Interviewer: The target is a methyltransferase domain protein: MLKKIDRGRLFLEAHSDLFECPLCHQQVFANESGLICPNRHRFDLSKKGTLFFLDHPVKTEYDQGMFVPRSRMIQSGMYRPVLEAISHQIEQSENILDIGCGEGSFLTQLLDGQEKTAVGFDIAKEGVYLATNHTVSAFWCVADLTNLPFAPASFDTILNLFSPSNYQEFDRIMKPGGQVIKVVPAAGYLKELRQAFYPDDSAKQVYSNERVVDKFFEKYPQASRERICYPFSIPEDRRLDLLAMSPLEWGASNEQIAKVRENPLYEITVDIELLVAKVS

The starting minibinder is: MRLEFEFDENLSASENFERLLKLRKELEKEGQYQLAMQAFLQAFRYAKEKGIDISPSLYEEAINFLKNNKAYFNEFEAEMLVSALEKEKKEAS

The predicted pose of the binder on its target:
């Protein structure tokens, strides 16, 4: 019923205190067009109800071609056990930020039937535009993780799902007593696909998350760590979407890619680590 | 999106390798970072197939490219690619 831009405007009217100007770092105020700071920097809502906090366009070579297959795979239930674990962890959350939200399916499924304040951002505006097609009450914006447009102490929960971290920014925007929930692939993540593309190259089949996990625990020494590993039976009409959702084929020859497409996988391993840090 | 590049049968393997590395630089200048990374990976695969020695400095260039442009890559895939390239660099030295 409400237009996307009107949903965005209502969100900003209610929650402009979550934001700050990424140019001057002053508090922003909502108006009918979007956000404005005391130094007259303006961030106008798009027709899709999003804000763009970048100074200049970021050129990406992706259109919707990678985000749409990823959305289909998430909606097929590929990550359901992971999302169920996160749902338990966020039961008491009130203000959620999704770091690198992509096309928005993870956050959308976590918010299903929930009345929580939520913001998702990504640097890729193509993903953010797709995210606006979800009917959840999340606000979607284009932003740079290195200079976030969010006010200090705004979020009680930071979701960092398959996305890069900036722990200095996390410290700034997180409420006292908040939490960071990070999902990191583990050694078996998509192993069947790696084996299919690189059958004779063992270096490309092996993966370790040690560097990423070590960095998280350097920041949050008391964090918890849970491994979630399961096979996912790929629906027949999604088998090619699995191939298109990631860059795993980039180093393979055209001949090997054709072989994999002619013999699609029936099953794929989801193997991840769920890292949770609660900050006093 | 998949990188479009055709190896020229009338050129030497070394010439084709250099053509692909040149395309990588052009793509980077145009802001096509994911295609530039694909060009790196295709050049390394081709060199291995044709017996062309790849210098450790070229592997380091590709690693640094990934690290400097993380915003354009999924964190998992970037870390996996760095790990594989570091191993290849060590074997090349």
């Amino acid at each position: 019923m409400l237009k996307k831009i009107d949903r965005g405007r209502l969100f900003l009217e209610a929650h402009s205190d979550l934001f700050e100007c990424p140019l001057c770092h002053q508090q922003v105020f909502a108006n009918e067009s979007g956000l404005i700071c005391p130094n007259r920097h303006r961030f106008d809502l798009s027709k899709k109800g999003t804000l763009f906090f970048l100074d200049h366009p970021v050129k990406t070579e992706y259109d919707q071609g990678m985000f749409v297959p990823r959305s289909r795979m998430i909606q097929s239930g590929m990550y359901r056990p992971v999302l169920e674990a996160i749902s338990h962890q966020i039961e008491q959350s009130e203000n959620i930020l999704d770091i690198g939200c992509g096309e928005g399916s993870f956050l959308t499924q976590l918010l299903d039937g929930q009345e929580k304040t939520a913001v998702g951002f990504d640097i890729a505006k193509e993903g953010v535009y797709l995210a606006t097609n979800h009917t959840v009450s999340a606000f979607w914006c284009v932003a740079d993780l290195t200079n976030l447009p969010f006010a200090p102490a705004s979020f009680d929960t930071i979701l960092n799902l398959f996305s890069p971290s900036n722990y200095q920014e996390f410290d700034r925007i997180m409420k006292p007593g908040g939490q960071v929930i990070k999902v990191v692939p583990a050694a078996g993540y998509l192993k069947e696909l790696r084996q299919a593309f690189y059958p004779d190259d063992s270096a490309k089949q092996v993966y370790s998350n040690e560097r990423v996990v070590d960095k998280f625990f350097e920041k949050y020494p008391q964090a918890s760590r849970e491994r979630i590993c399961y096979p996912f039976s790929i629906p027949e009409d999604r088998r090619l979407d699995l191939l298109a959702m990631s860059p795993l084929e980039w180093g393979a020859s055209n001949e090997q890619i054709a072989k994999v497409r002619e013999n699609p996988l029936y099953e794929i391993t989801v193997d991840i680590e769920l890292l949770v840090a609660k900050v006093s | 999106m998949r990188l479009e590049f055709e190896f020229d049968e009338n050129l030497s393997a070394s010439e084709n390798f250099e053509r692909l590395l040149k395309l990588r630089k052009e793509l980077e200048k145009e802001g096509q970072y994911q295609l530039a990374m694909q060009a790196f990976l295709q050049a390394f695969r081709y060199a291995k197939e044709k017996g062309i020695d790849i210098s450790p400095s070229l592997y380091e260039e590709a690693i640094n490219f990934l690290k400097n442009n993380k915003a354009y890559f999924n964190e998992f895939e970037a870390e996996m690619l760095v790990s594989a390239l570091e191993k290849e660099k060590k074997e090349a030295s």

Designer: All structures and outcomes here are computed, not measured, so real binding may differ.

Interviewer: The first mutant combines Leu41Asp and Glu88Phe. Leu41 rests against target Trp250 and Gly251, while Glu88 sits near the like-charged target Asp201.

Designer: Predicted binding is greatly reduced, with no reliable bound arrangement. A charge beside the tryptophan may be costly, though either mutation could be responsible. The starting design remains the template for further mutations.

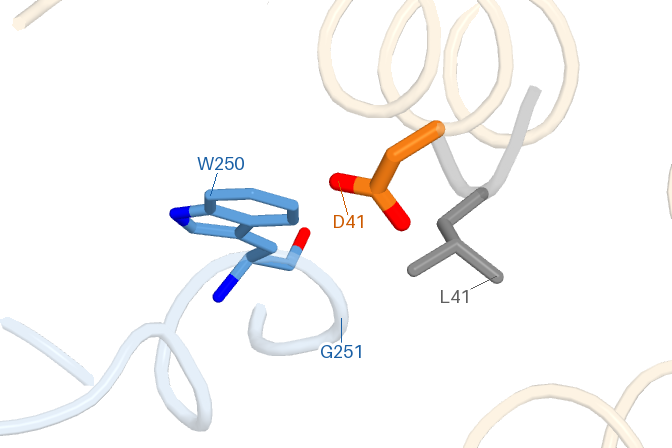
Leu41Asp near target Trp250 and Gly251, with the old side chain gray, the new orange and target residues blue. In every panel, a dashed line is a polar contact in that particular model; some don't hold up in repeat predictions, and the text doesn't count them.

Interviewer: What about Arg45Val with Asn74Glu? Arg45 contacts target Ser253, and loop residue Asn74 grazes target Arg70 and Phe162.

Designer: The pair is predicted to be tolerated, without gain, so the template stays. Val45 meets target Gly251 and Ser253, and Glu74 forms a salt bridge with Arg70. Contacts lost by binder Arg2 may offset this.

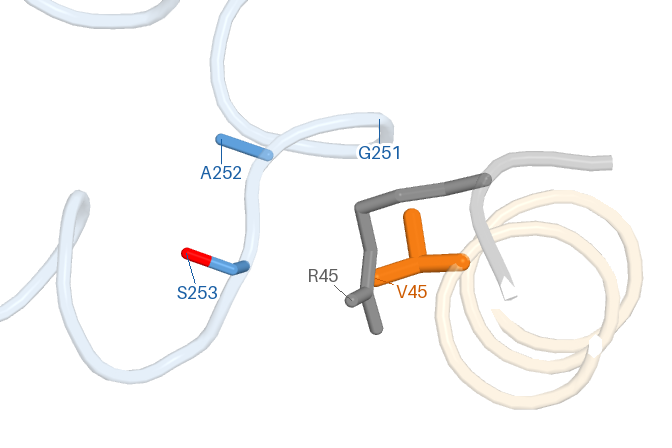
Arg45Val beside target Gly251, Ala252 and Ser253.

Interviewer: And Gln32Ser, Gln38Glu and Met80Ala? On the target, Gln32 brushes Glu61, Gln38 lies against Trp250, and Met80 touches Tyr207 and Leu248.

Designer: This is computed to be very unfavorable and is dropped. The binder's placement becomes uncertain, so contacts cannot explain it, but alanine may leave a hydrophobic patch uncovered.

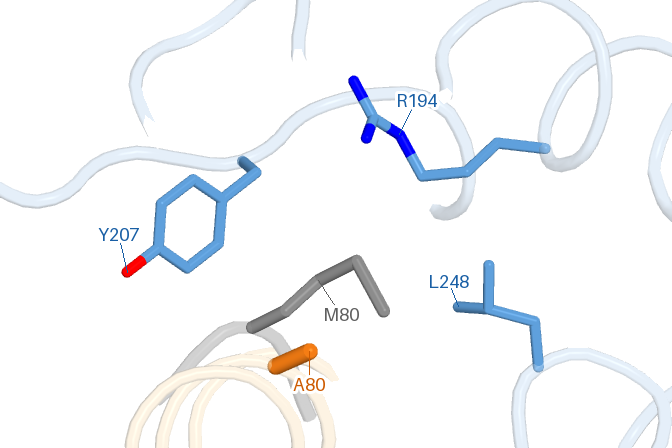
Met80Ala with target Arg194, Tyr207 and Leu248.

Interviewer: Next come Glu4Lys, Arg45Val and Glu88Asp. Glu4 has no stable partner, Arg45 touches target Ser253, and Glu88 neighbors target Asp201.

Designer: Predicted binding is improved, and this becomes the template. Lys4 stays free, Val45 touches target Gly251, and Asp88 forms a salt bridge with target Lys204, which binder Ala84 now contacts. Trading repulsion for attraction plausibly helps, although binder Arg2 loses hydrogen bonds.

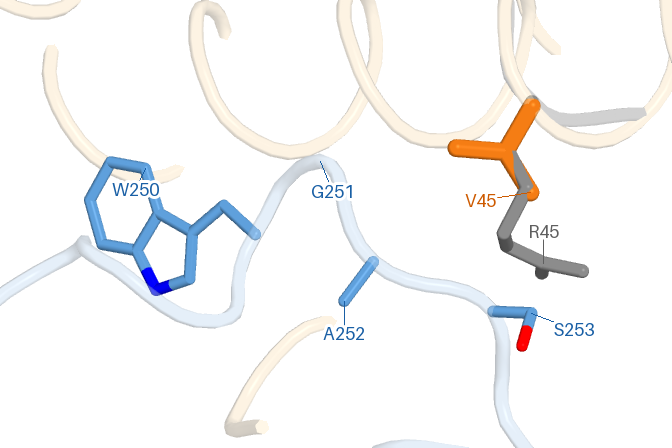
Arg45Val near target Trp250 through Ser253, with the old binder overlaid on the new pose.

Interviewer: How do Met1Leu, Arg2Glu and Leu41Arg fare? Met1 and Arg2 lack lasting target contacts here, while Leu41 leans on target Trp250.

Designer: They are predicted to be severely damaging and are discarded. Leu1 reaches target Gly65, and Glu2 stays unengaged. Arg41 still touches Trp250 and hydrogen bonds to its backbone and that of target Ala252. However, binder Gln38, Gln42 and Val45 lose contacts, suggesting that helix 2 is displaced.

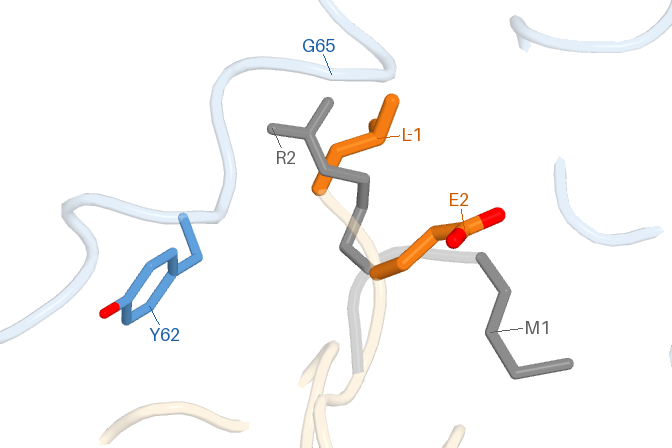
Met1Leu and Arg2Glu with target Tyr62 and Gly65, the old binder overlaid on the new pose.

Interviewer: What of Glu75Asp and Glu79Asn in helix 4? Glu75 pairs with target Lys182, bonds to Phe162 through the backbone, and touches Ser163 and Val212. Glu79 pairs with target Arg211 and also touches Val212.

Designer: Predicted binding is reduced, so the template stands. Asp75 keeps its bonds but loses its packing, while Asn79 gives up both partners for target Tyr207. Glutamate's longer reach probably matters here.

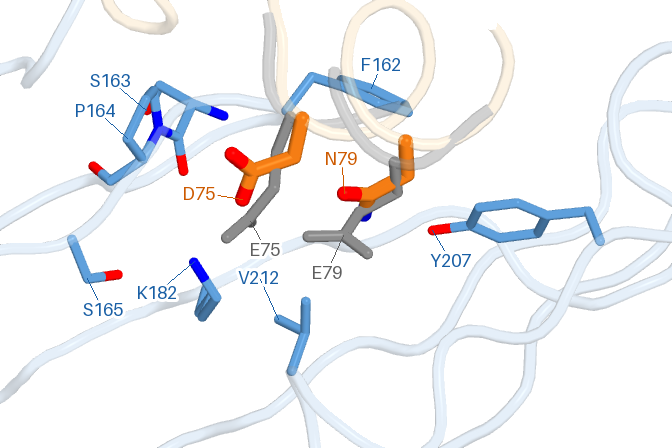
Glu75Asp and Glu79Asn among target Phe162, Ser163, Lys182, Tyr207 and Val212.

Interviewer: Take Tyr72Asp with Phe76Leu. Tyr72, in helix 3, touches target Ile123, and Phe76 nestles among target Pro185, Tyr189, Tyr207 and Leu248.

Designer: That pair is computed to be strongly unfavorable and is left behind. Asp72 only skims target Thr60 and Ile123, and Leu76 loses Tyr207 and Leu248. Neither replacement seems able to cover the nonpolar surface that a ring does.

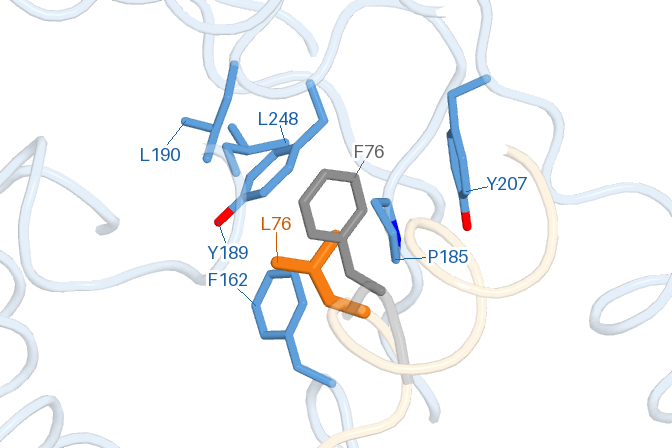
Phe76Leu among target Pro185, Tyr189, Tyr207 and Leu248.

Interviewer: And Arg2Leu, Leu41Pro and Tyr72Met? Arg2 has no regular partner, Leu41 meets target Trp250, and Tyr72 meets target Ile123.

Designer: Predicted binding is sharply reduced, and none is kept. No dependable complex emerges. Proline may disrupt helix 2, though its effect is not isolated.

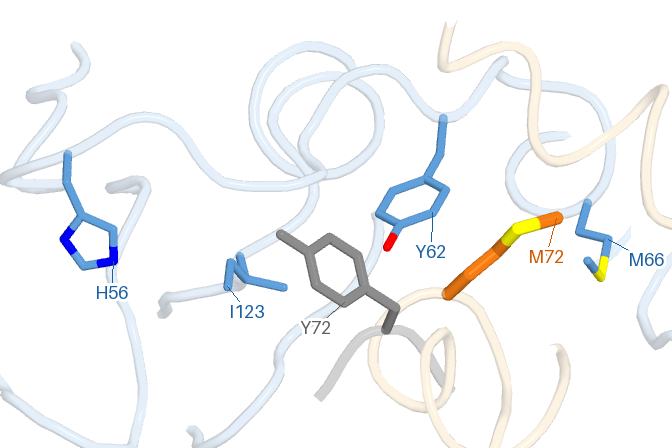
Tyr72Met with target His56, Tyr62, Met66 and Ile123.

Interviewer: What happens with Gln34Arg and Leu41Met in helix 2? Gln34 contacts target Met66, and Leu41 target Trp250.

Designer: The combination is predicted to be advantageous and enters the template. Both contacts persist, and binder Leu81 gains target Pro247 and Trp250. Flexible, nonpolar methionine may let the helices settle around the tryptophan, despite Arg34 approaching the like-charged target Arg70.

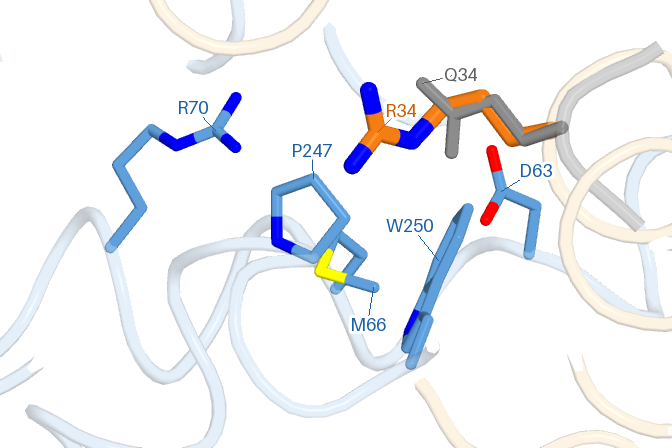
Gln34Arg near target Asp63, Met66, Arg70 and Trp250.

Interviewer: Consider Glu30Ala and Gln32Lys. Glu30 lightly touches target Lys59 and Tyr62, and Gln32 rests on that tyrosine.

Designer: These are computed to be unfavorable and are not retained. Ala30 merely brushes Lys59, while Lys32 forms a salt bridge with target Glu61. That probably fails to repay the loss of Tyr62.

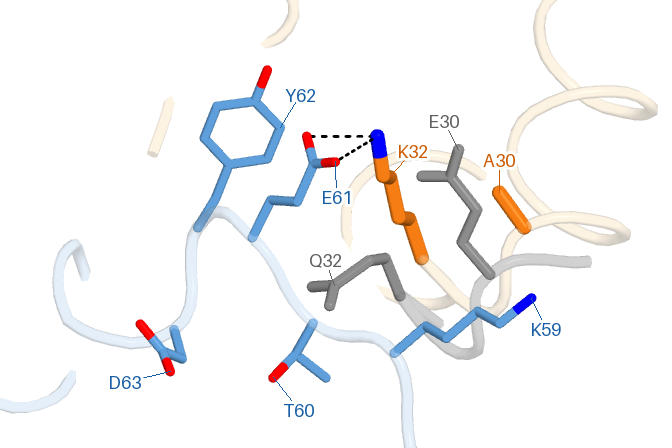
Gln32Lys and Glu30Ala beside target Lys59, Glu61 and Tyr62.

Interviewer: How about Leu23Phe, Asn74Glu and Met80Phe? Leu23 has no persistent target contact, Asn74 touches target Phe162, and Met80 lies against target Arg194, Tyr207 and Leu248.

Designer: This mutant is computed to be favorable and becomes the template. Phe23 stays off the interface, Glu74 adds a salt bridge to target Arg70, and Phe80 meets target Tyr198, Lys204 and Leu248. Asn74Glu brings no net gain in its earlier pairing, so the ring at 80 may contribute, but the credit is uncertain.

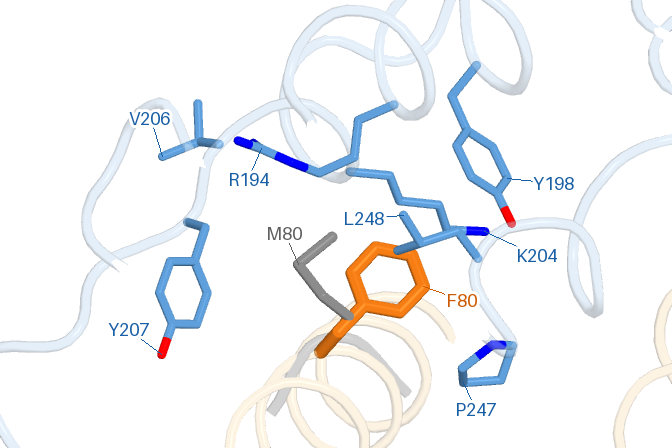
Met80Phe among target Arg194, Tyr198, Lys204, Tyr207 and Leu248.

Interviewer: And Leu3Ile with Phe7Tyr? Neither original loop residue consistently touches the target.

Designer: Predicted binding is improved, and both join the template. Neither gains a partner, but binder Met1 now hydrogen bonds to target Glu249, and Arg2 to the backbone of target Trp250 and Ala252. The effect may be indirect, through repositioning of the binder's N-terminus.

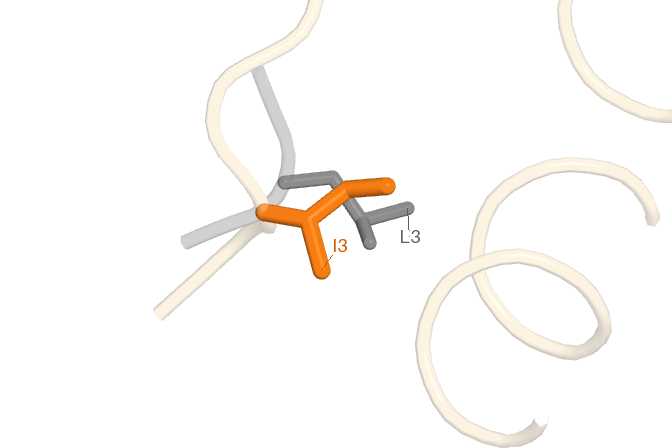
Leu3Ile, with no target residue close enough to draw.

Interviewer: What do Gln42Glu and Lys70Glu do? Binder Gln42 grazes target Trp250, and binder Lys70 grazes target Pro164.

Designer: Predicted binding is essentially unchanged, and the template stays. Both contacts remain marginal, which may explain why the charges matter little.

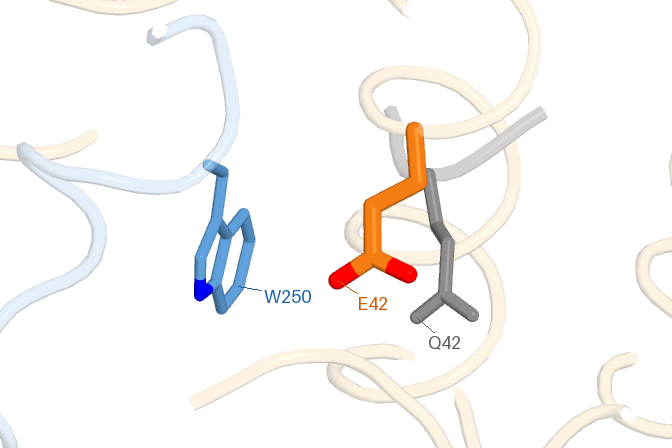
Gln42Glu beside target Trp250.

Interviewer: What about Tyr72Asp with Glu75Gly? Tyr72 touches target Ile123, and Glu75 engages target Phe162, Lys182 and Val212.

Designer: They are predicted to be highly damaging and are rejected. Asp72 loses Ile123, and Gly75 only brushes target Phe162 and Pro164. Losing the packing, salt bridge and backbone bond together is the likely cause.

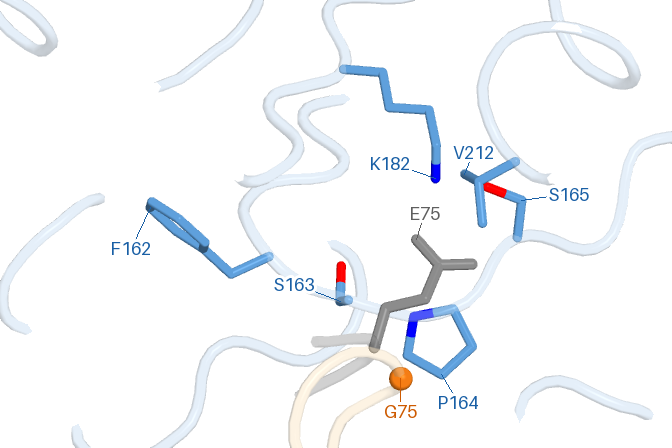
Glu75Gly with target Phe162, Pro164, Lys182 and Val212.

Interviewer: Which design is best overall?

Designer: It carries Leu3Ile, Glu4Lys, Phe7Tyr, Leu23Phe, Gln34Arg, Leu41Met, Arg45Val, Asn74Glu, Met80Phe and Glu88Asp, and its predicted binding is greatly improved over the start. Its sequence is: MRIKFEYDENLSASENFERLLKFRKELEKEGQYRLAMQAFMQAFVYAKEKGIDISPSLYEEAINFLKNNKAYFEEFEAEFLVSALEKDKKEAS

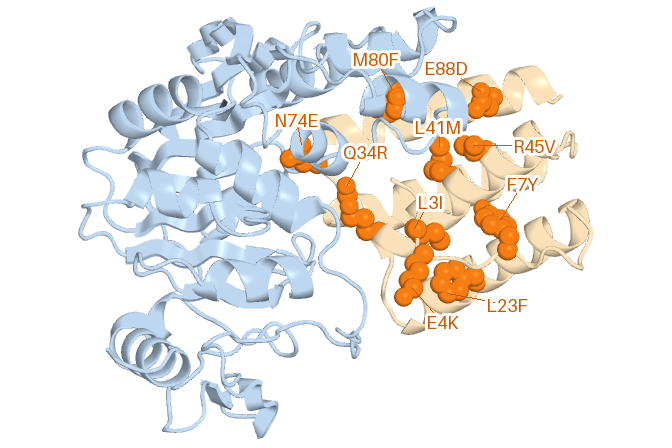
The final complex, with the target pale blue, the binder pale orange and mutated side chains as orange spheres.

Interviewer: What does this target want from a binder?

Designer: The predictions favor uncharged side chains around target Trp250, supplied by binder Met37, Gln38, Met41, Phe73 and Leu81. They also favor aromatic rings: Tyr72 on target Ile123, Phe76 among target Pro185, Tyr189 and Tyr207, and Phe80 against target Tyr198 and Leu248. Acidic residues complete the interface, with Glu74 and Glu77 facing target Arg70, Glu75 reaching target Lys182, and Asp88 pairing with target Lys204.

Because the mutations come in groups, individual roles remain inferences. Still, the predictions argue against charge or proline at binder position 41, aspartate at 72, smaller side chains at 75, 76 or 80, and giving up existing packing for a new salt bridge.